# Varying an antibody against a DUF86 domain-containing protein

The target is a DUF86 domain-containing protein: MNPDINRLEHILKSISRVEETLTVSYDEFICNQDKKDIVFANFAMIGEAAARISDDLQKAHPDVSWKRSIAMRNVLVHNYMAVDYSIVWDTAMDDLPVLKKQIQKILEEISEK

The starting antibody Fv, with its heavy chain (HC) and light chain (LC) each numbered sequentially: VH: QVQLQESGPGLVKPSETLSLTCTVSGFSVNVRGHHWVRQAPGKGLEWLGVIKTNGKAYYNTPFTSRLTISVDTSKNQFSLKLSSVTAADTAVYYCARMEERVLDHWGQGTLVTVSS VL: EIVLTQSPDFQSVTPKEKVTITCRASQSVKFFLHWYQQKPDQSPKLLIKHTDELVSGIPSRFSGSGSGTDFTLTINSLEAEDAATYYCQQTEELPYTFGQGTKLEIK

In silico complex, binder last:
Amino acid sequence: MNPDINRLEHILKSISRVEETLTVSYDEFICNQDKKDIVFANFAMIGEAAARISDDLQKAHPDVSWKRSIAMRNVLVHNYMAVDYSIVWDTAMDDLPVLKKQIQKILEEISEK
Amino acid sequence: QVQLQESGPGLVKPSETLSLTCTVSGFSVNVRGHHWVRQAPGKGLEWLGVIKTNGKAYYNTPFTSRLTISVDTSKNQFSLKLSSVTAADTAVYYCARMEERVLDHWGQGTLVTVSS
Amino acid sequence: EIVLTQSPDFQSVTPKEKVTITCRASQSVKFFLHWYQQKPDQSPKLLIKHTDELVSGIPSRFSGSGSGTDFTLTINSLEAEDAATYYCQQTEELPYTFGQGTKLEIK
Repeated sequence: MNPDINRLEHILKSISRVEETLTVSYDEFICNQDKKDIVFANFAMIGEAAARISDDLQKAHPDVSWKRSIAMRNVLVHNYMAVDYSIVWDTAMDDLPVLKKQIQKILEEISEK
Repeated sequence: QVQLQESGPGLVKPSETLSLTCTVSGFSVNVRGHHWVRQAPGKGLEWLGVIKTNGKAYYNTPFTSRLTISVDTSKNQFSLKLSSVTAADTAVYYCARMEERVLDHWGQGTLVTVSS
Repeated sequence: EIVLTQSPDFQSVTPKEKVTITCRASQSVKFFLHWYQQKPDQSPKLLIKHTDELVSGIPSRFSGSGSGTDFTLTINSLEAEDAATYYCQQTEELPYTFGQGTKLEIK
């Protein structure tokens, strides 16, 4: 079993959880602590899973911003006392759709053998 | 089918405020970032700014004091106001939608002339 | 702010020839470099997104390559309809910026 497959599937699952959580307006999101907590946790999971992707796979797909994906967990922790959820929202809206498409494409390539 | 269309006065006097509206159809204005880009006659493209889905606007550095971009979700529109215009602000103004960090749909553009 | 410098500013080319346009960024834009075509009196049209992804409906004679700071748009067999001005754009960081443009004419 290719362990990178599990890591990639984990990233997709976490992206899906964020997308489901953010089917609301920004105004509803920013006022909802439960949704903020779900998105926070899944950003951390995306970063952790991305950090475990093998060097070989990362080098084979340089178009993916692995460094930015890994850093999702670091952005949340860097300002420990005050997460800026407007930035979290922007990242989810601007960057996650690109990452999702890239991860899906990699998984499709692997499954085609 | 996503479409964007600019509208507004084609002539604006110096020192006044240039005001444009972009009407979006086939797509809700509040689910993607919306941008304004302009092009002076015979010149290149200049990015002016964006209003993002969180309601925050970001402007290119030369325009931070004069430019306001806003959204009206009830009309499915977003707008540009550029204050204190001069002849240097004469341009074709485009609205555009961003998807996957690319401007994938553009309006047809509207010429705004700043002249006495 | 990231400055994009295109080369050349202008090129007169013969049909069927290969054309190469370059875009150099003042700092890395990773793969967030896109190419637009603009014909006279028309809106810009997206050709290539994310460095090398050809947009659906764009002829396969167009291709993009590069990474980081150095990017290339290639037209492998130029056609008369390709006479236009071409712009690169970066969307790695705000403010987003365009190159100054490259105008192609047919000899």

Every structure and outcome here is computed rather than measured.

## 1. What do HC N30S, HC G33T and LC F31V do together?

This variant ranks higher than the start and becomes the working design. HC Ser30 now grazes target Tyr26, and HC Thr33 grazes target Asp90 and Asp94, where neither predecessor made steady contact. LC Val31 only brushes target Asp63, Val98 and Gln102, against which the larger phenylalanine packed.

Nearby, HC Val31 and Thr53 gain hydrogen bonds to target Trp89 and Ser86, respectively, and HC Arg32 settles against target Met93. Better-seated HC loops may explain the gain, though no single mutation can be credited.

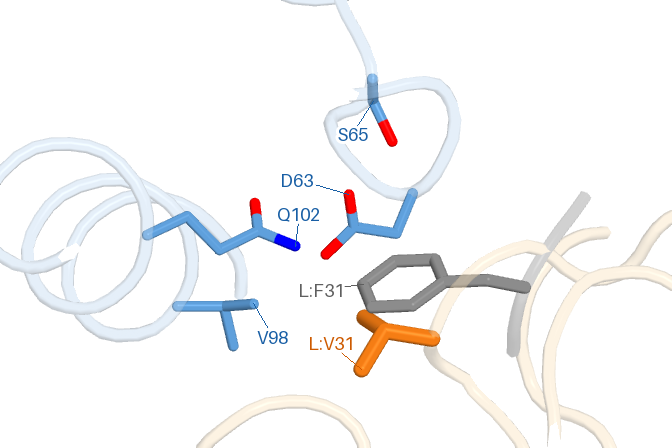
LC F31V, with the old side chain gray, the new one orange, and target Asp63, Ser65, Val98 and Gln102 blue. These views use one predicted model apiece and draw its polar contacts as dashes; a bond that most other predictions lack is treated as absent in the text.

## 2. How does HC E99D fare?

The mutation is predicted to be advantageous and is carried forward. In CDR-H3, HC Glu99 made only glancing contact with target Asp94, while the shorter aspartate puts its negative charge close to that same acid. Like charges normally repel, so the contacts do not explain the improvement.

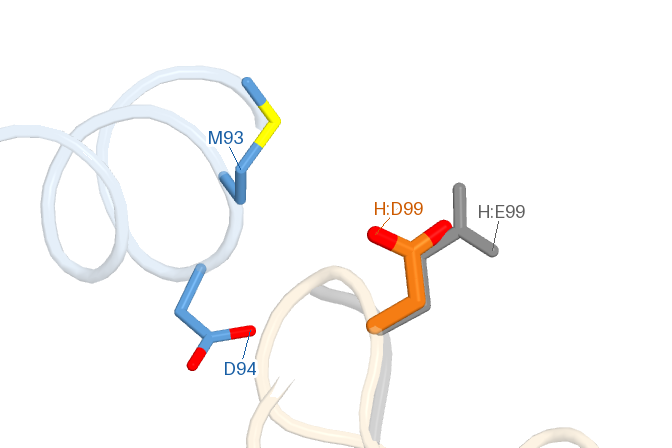
HC E99D beside target Met93 and Asp94.

## 3. What comes of HC R32L, T33K and N54Y?

The calculation strongly disfavors this variant. HC Lys33 forms a salt bridge with target Asp94, and HC Tyr54 replaces light contacts with packing against target Tyr26, Ser86, Trp89 and Asp90. However, HC Leu32 loses the arginine's contact with target Met93, the pose shifts, and the hydrogen bonds gained in the first variant disappear. The new contacts may come at the expense of the loops' overall fit.

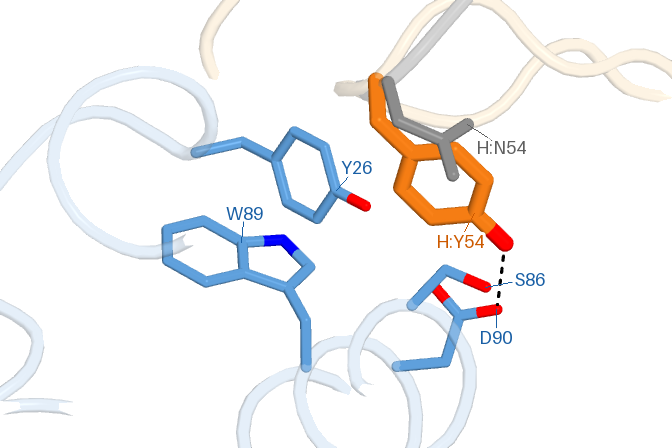
HC N54Y near target Tyr26, Ser86, Trp89 and Asp90, with the old binder overlaid on the new pose.

## 4. Where does LC E53Y with LC E92N rank?

It ranks far lower than the working design. LC Glu53 in CDR-L2 formed a salt bridge with target Lys101, as did LC Glu92 in CDR-L3 with target Arg68. Neutral replacements cannot supply either charge pair, a plausible reason for the drop, although the variant has no reliable binding pose to inspect.

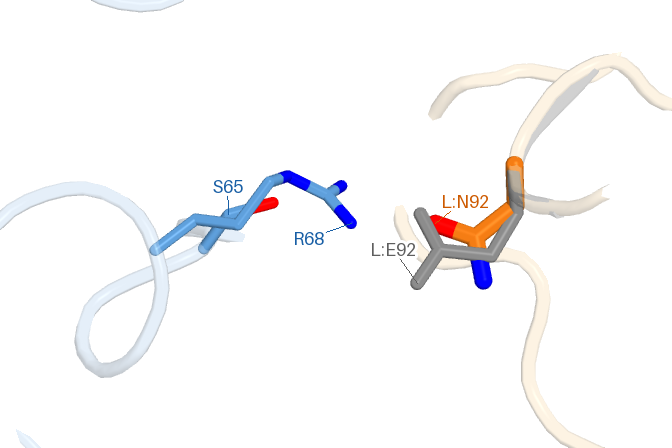
LC E92N superimposed on the earlier pose, beside target Ser65 and Arg68.

## 5. What about LC F32M and E92P?

Together they are predicted to be severely damaging, and the antibody cannot be placed with confidence. LC Phe32 previously rested against target Val98, and flexible methionine may substitute poorly for its ring. LC Pro92 removes the charge that paired with target Arg68 and also constrains the backbone. Either mutation could be responsible.

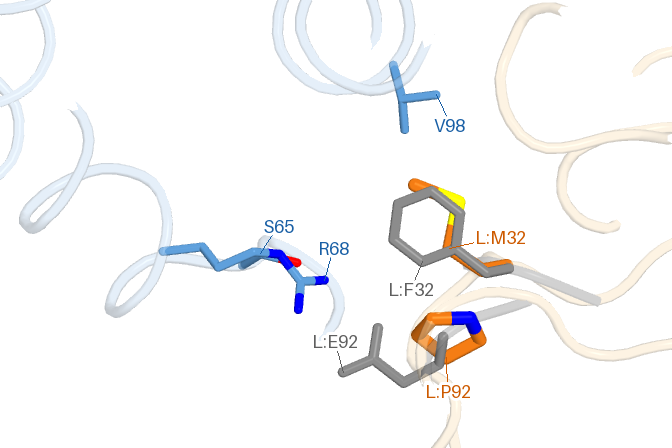
LC F32M and E92P mapped onto the earlier pose, with target Ser65, Arg68 and Val98.

## 6. How do HC K52R, T53Y and M98I affect the design?

The variant ranks much lower. In CDR-H2, HC Arg52 gains a salt bridge to target Asp90. HC Tyr53 trades threonine's hydrogen bonds to target Ser86 and Asp90 for broad packing and a hydrogen bond to target Asp94.

Meanwhile, HC Ile98 loses methionine's contact with target Asp94, and HC Val31 and Arg32 stop packing against target Tyr26 and Met93. As in the third variant, added bulk may unsettle neighboring contacts.

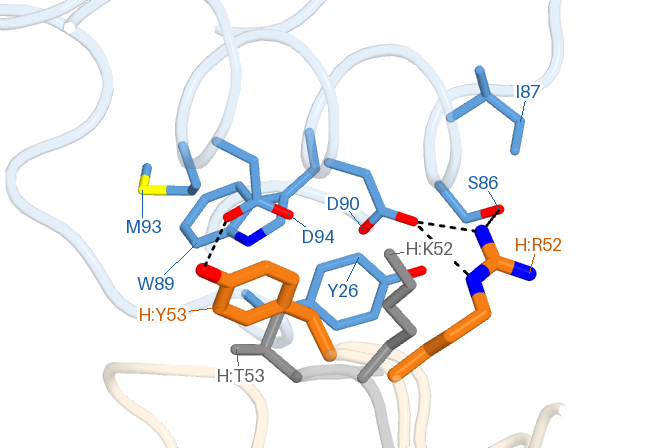
HC T53Y and K52R near target Tyr26, Ser86, Trp89, Asp90, Met93 and Asp94, with the old binder overlaid on the new pose.

## 7. What happens with LC F32R and K49R?

This pair is heavily disfavored by the calculation, and no dependable pose emerges. LC Arg32 introduces charge where phenylalanine met the hydrophobic target Val98. LC Arg49, in the framework, retains a positive charge that already sat near target Lys101. Both seem poor chemical matches, but their effects cannot be separated.

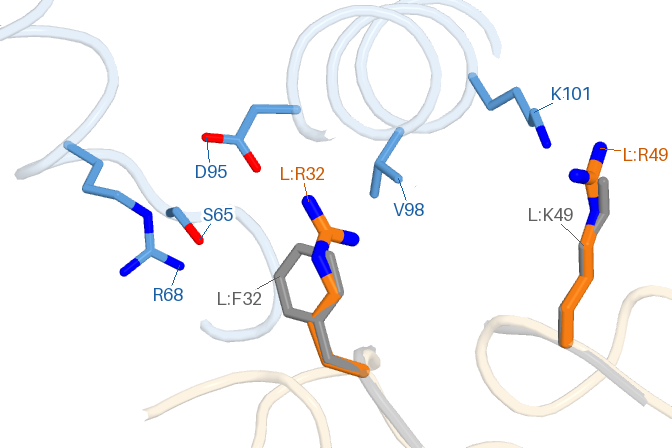
LC F32R and K49R placed on the earlier pose, with target Arg68, Asp95, Val98 and Lys101.

## 8. How do LC K30M and V31Q compare with the working design?

They rank well below it. In CDR-L1, LC Lys30 packed against target Asp63 and Ser65, whereas methionine only skims that loop. LC Gln31 gains packing against target Val98 and a hydrogen bond to target Gln102. Losing a lysine beside an acidic residue may outweigh those gains.

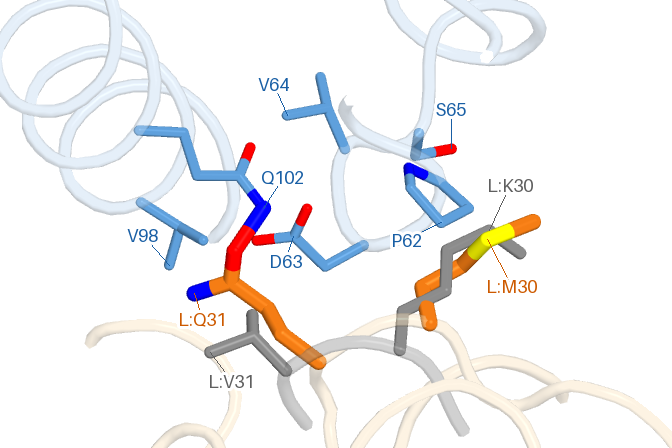
LC K30M and V31Q with target Pro62 through Ser65, Val98 and Gln102.

## 9. What is the effect of HC V31D with LC Y96F?

The calculation strongly favors this variant, and both mutations enter the working design. In CDR-H1, HC Asp31 exchanges valine's packing against target Tyr26 for a hydrogen bond to that residue's backbone, while keeping its own backbone bond to target Trp89. HC Ser30 and Thr53 now pack against target Tyr26.

LC position 96, in CDR-L3, makes no steady target contact before or after. The visible changes point toward HC Asp31, but an indirect contribution from LC Phe96 remains possible.

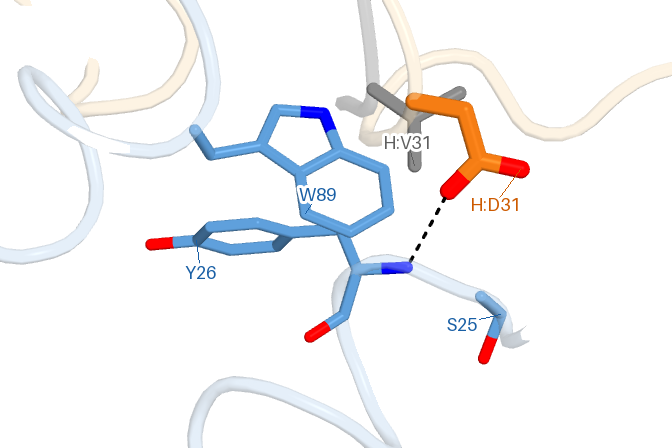
HC V31D beside target Ser25, Tyr26 and Trp89.

## 10. What follows from HC E100G and LC K30N?

The combination is predicted to be very damaging. HC Gly100 keeps the backbone hydrogen bonds to target Met93 and Asp94, but loses glutamate's packing against target Pro97 and its salt bridge with target Lys101. LC Asn30 only grazes the target loop that lysine lay against. This suggests that one or both original side chains matter, even with those backbone bonds intact.

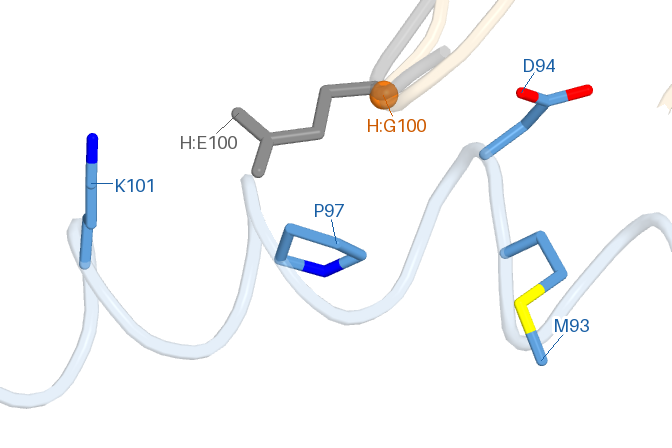
HC E100G with target Met93, Asp94, Pro97 and Lys101.

## 11. What does HC R32W do alone?

It ranks far lower. HC Arg32 packed against target Met93, and with tryptophan the binding pose becomes uncertain. Although a hydrophobic ring might seem a natural partner for methionine, this site may need arginine's slender reach or its charge.

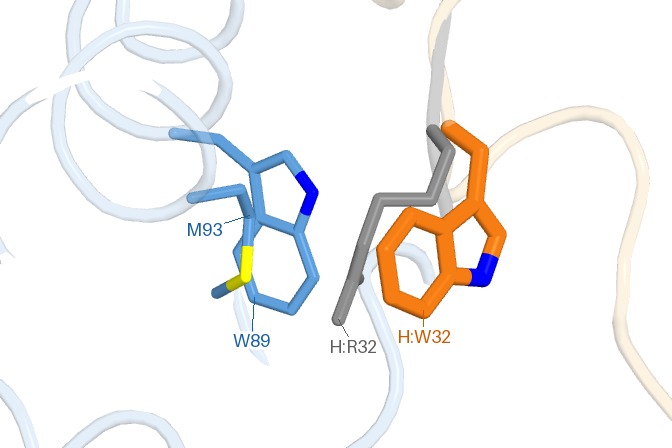
HC R32W superimposed on the earlier pose, near target Trp89 and Met93.

## 12. How does HC D31Y fare alongside LC E53D?

The pair is disfavored by the calculation. HC Tyr31 packs against target Ser25 and Tyr26 but gives up aspartate's hydrogen bond to the latter's backbone. The shorter LC Asp53 still forms a salt bridge with target Lys101, while HC Glu100 loses its own bridge to that lysine. Either missing polar contact could contribute.

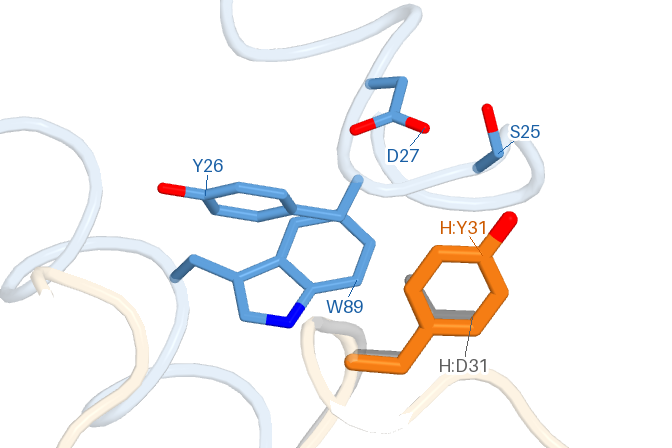
HC D31Y beside target Ser25, Tyr26, Asp27 and Trp89.

## 13. Where do HC N54G, HC E100Y and LC F32Y place?

They rank lower than the working design. HC Gly54 loses asparagine's hydrogen bond to target Asp84. HC Tyr100 still lies against target Pro97 but cannot form a salt bridge with target Lys101, and LC Tyr32 preserves the aromatic contact with target Val98. With that packing retained, the lost polar interactions are a plausible cause.

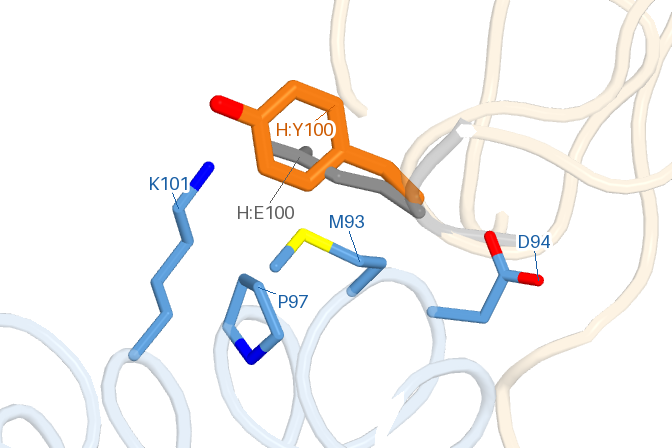
HC E100Y with target Met93, Asp94, Pro97 and Lys101.

## 14. What results from HC S30A, K52N and R101Y?

These mutations are predicted to be highly damaging, leaving no trustworthy pose. HC Ser30 had packed against target Tyr26, HC Lys52 lightly touched target Asp90, and HC Arg101 formed a salt bridge with target Asp95. Removing positive charges opposite this acidic helix may be costly, but the contributions are not isolated.

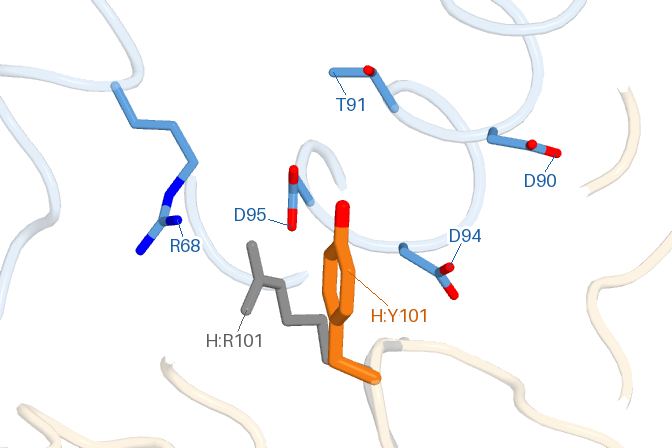
HC R101Y mapped onto the earlier pose, with target Arg68, Asp90, Thr91, Asp94 and Asp95.

## 15. What does HC D99K change?

The variant ranks lower. Lysine removes the like-charge pairing with target Asp94 but only brushes that residue, forming no salt bridge. Target Met93 also loses its packing with HC Arg32 and its backbone hydrogen bond with HC Glu100. Since aspartate outranks both glutamate and lysine here, a short side chain may suit the loop's shape.

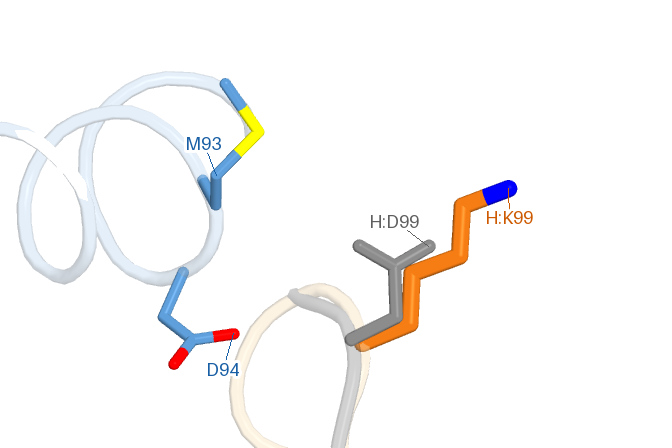
HC D99K beside target Met93 and Asp94.

## What does this target want from a binder?

The best design is variant 9, which ranks far higher than the start. It carries HC N30S, V31D, G33T and E99D, plus LC F31V and Y96F.

Its sequence is: VH: QVQLQESGPGLVKPSETLSLTCTVSGFSVSDRTHHWVRQAPGKGLEWLGVIKTNGKAYYNTPFTSRLTISVDTSKNQFSLKLSSVTAADTAVYYCARMDERVLDHWGQGTLVTVSS VL: EIVLTQSPDFQSVTPKEKVTITCRASQSVKVFLHWYQQKPDQSPKLLIKHTDELVSGIPSRFSGSGSGTDFTLTINSLEAEDAATYYCQQTEELPFTFGQGTKLEIK

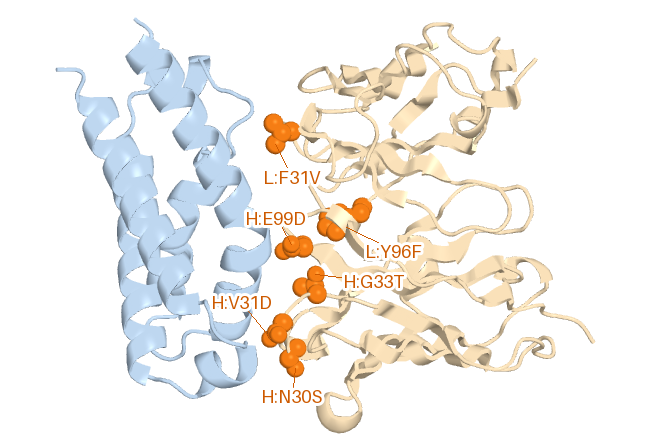
The final complex, with the target pale blue, the binder pale orange and side chains that differ from the start as orange spheres.

The predictions favor compact polar residues at HC Ser30, Asp31, Thr53 and Asn54, which pack and hydrogen-bond around target Tyr26, Asp84, Ser86, Trp89 and Asp90. They also favor designs that retain long, flexible side chains at HC Arg32 and Met98, against target Met93 and Asp94, and an aromatic ring at LC position 32, against target Val98.

Salt bridges complete the modelled interface: HC Glu100 and LC Glu53 with target Lys101, HC Arg101 with target Asp95, and LC Glu92 with target Arg68. Most of these preferences are inferred from combined mutations. Only HC Arg32 and Asp99 are supported by single changes.

The calculation disfavors variants that remove those bridging charges, add bulk to CDR-H2 or replace LC Lys30. It also prefers aspartate at HC position 99 despite the neighboring target acid, so an apparent charge mismatch is best judged together with the contacts around it.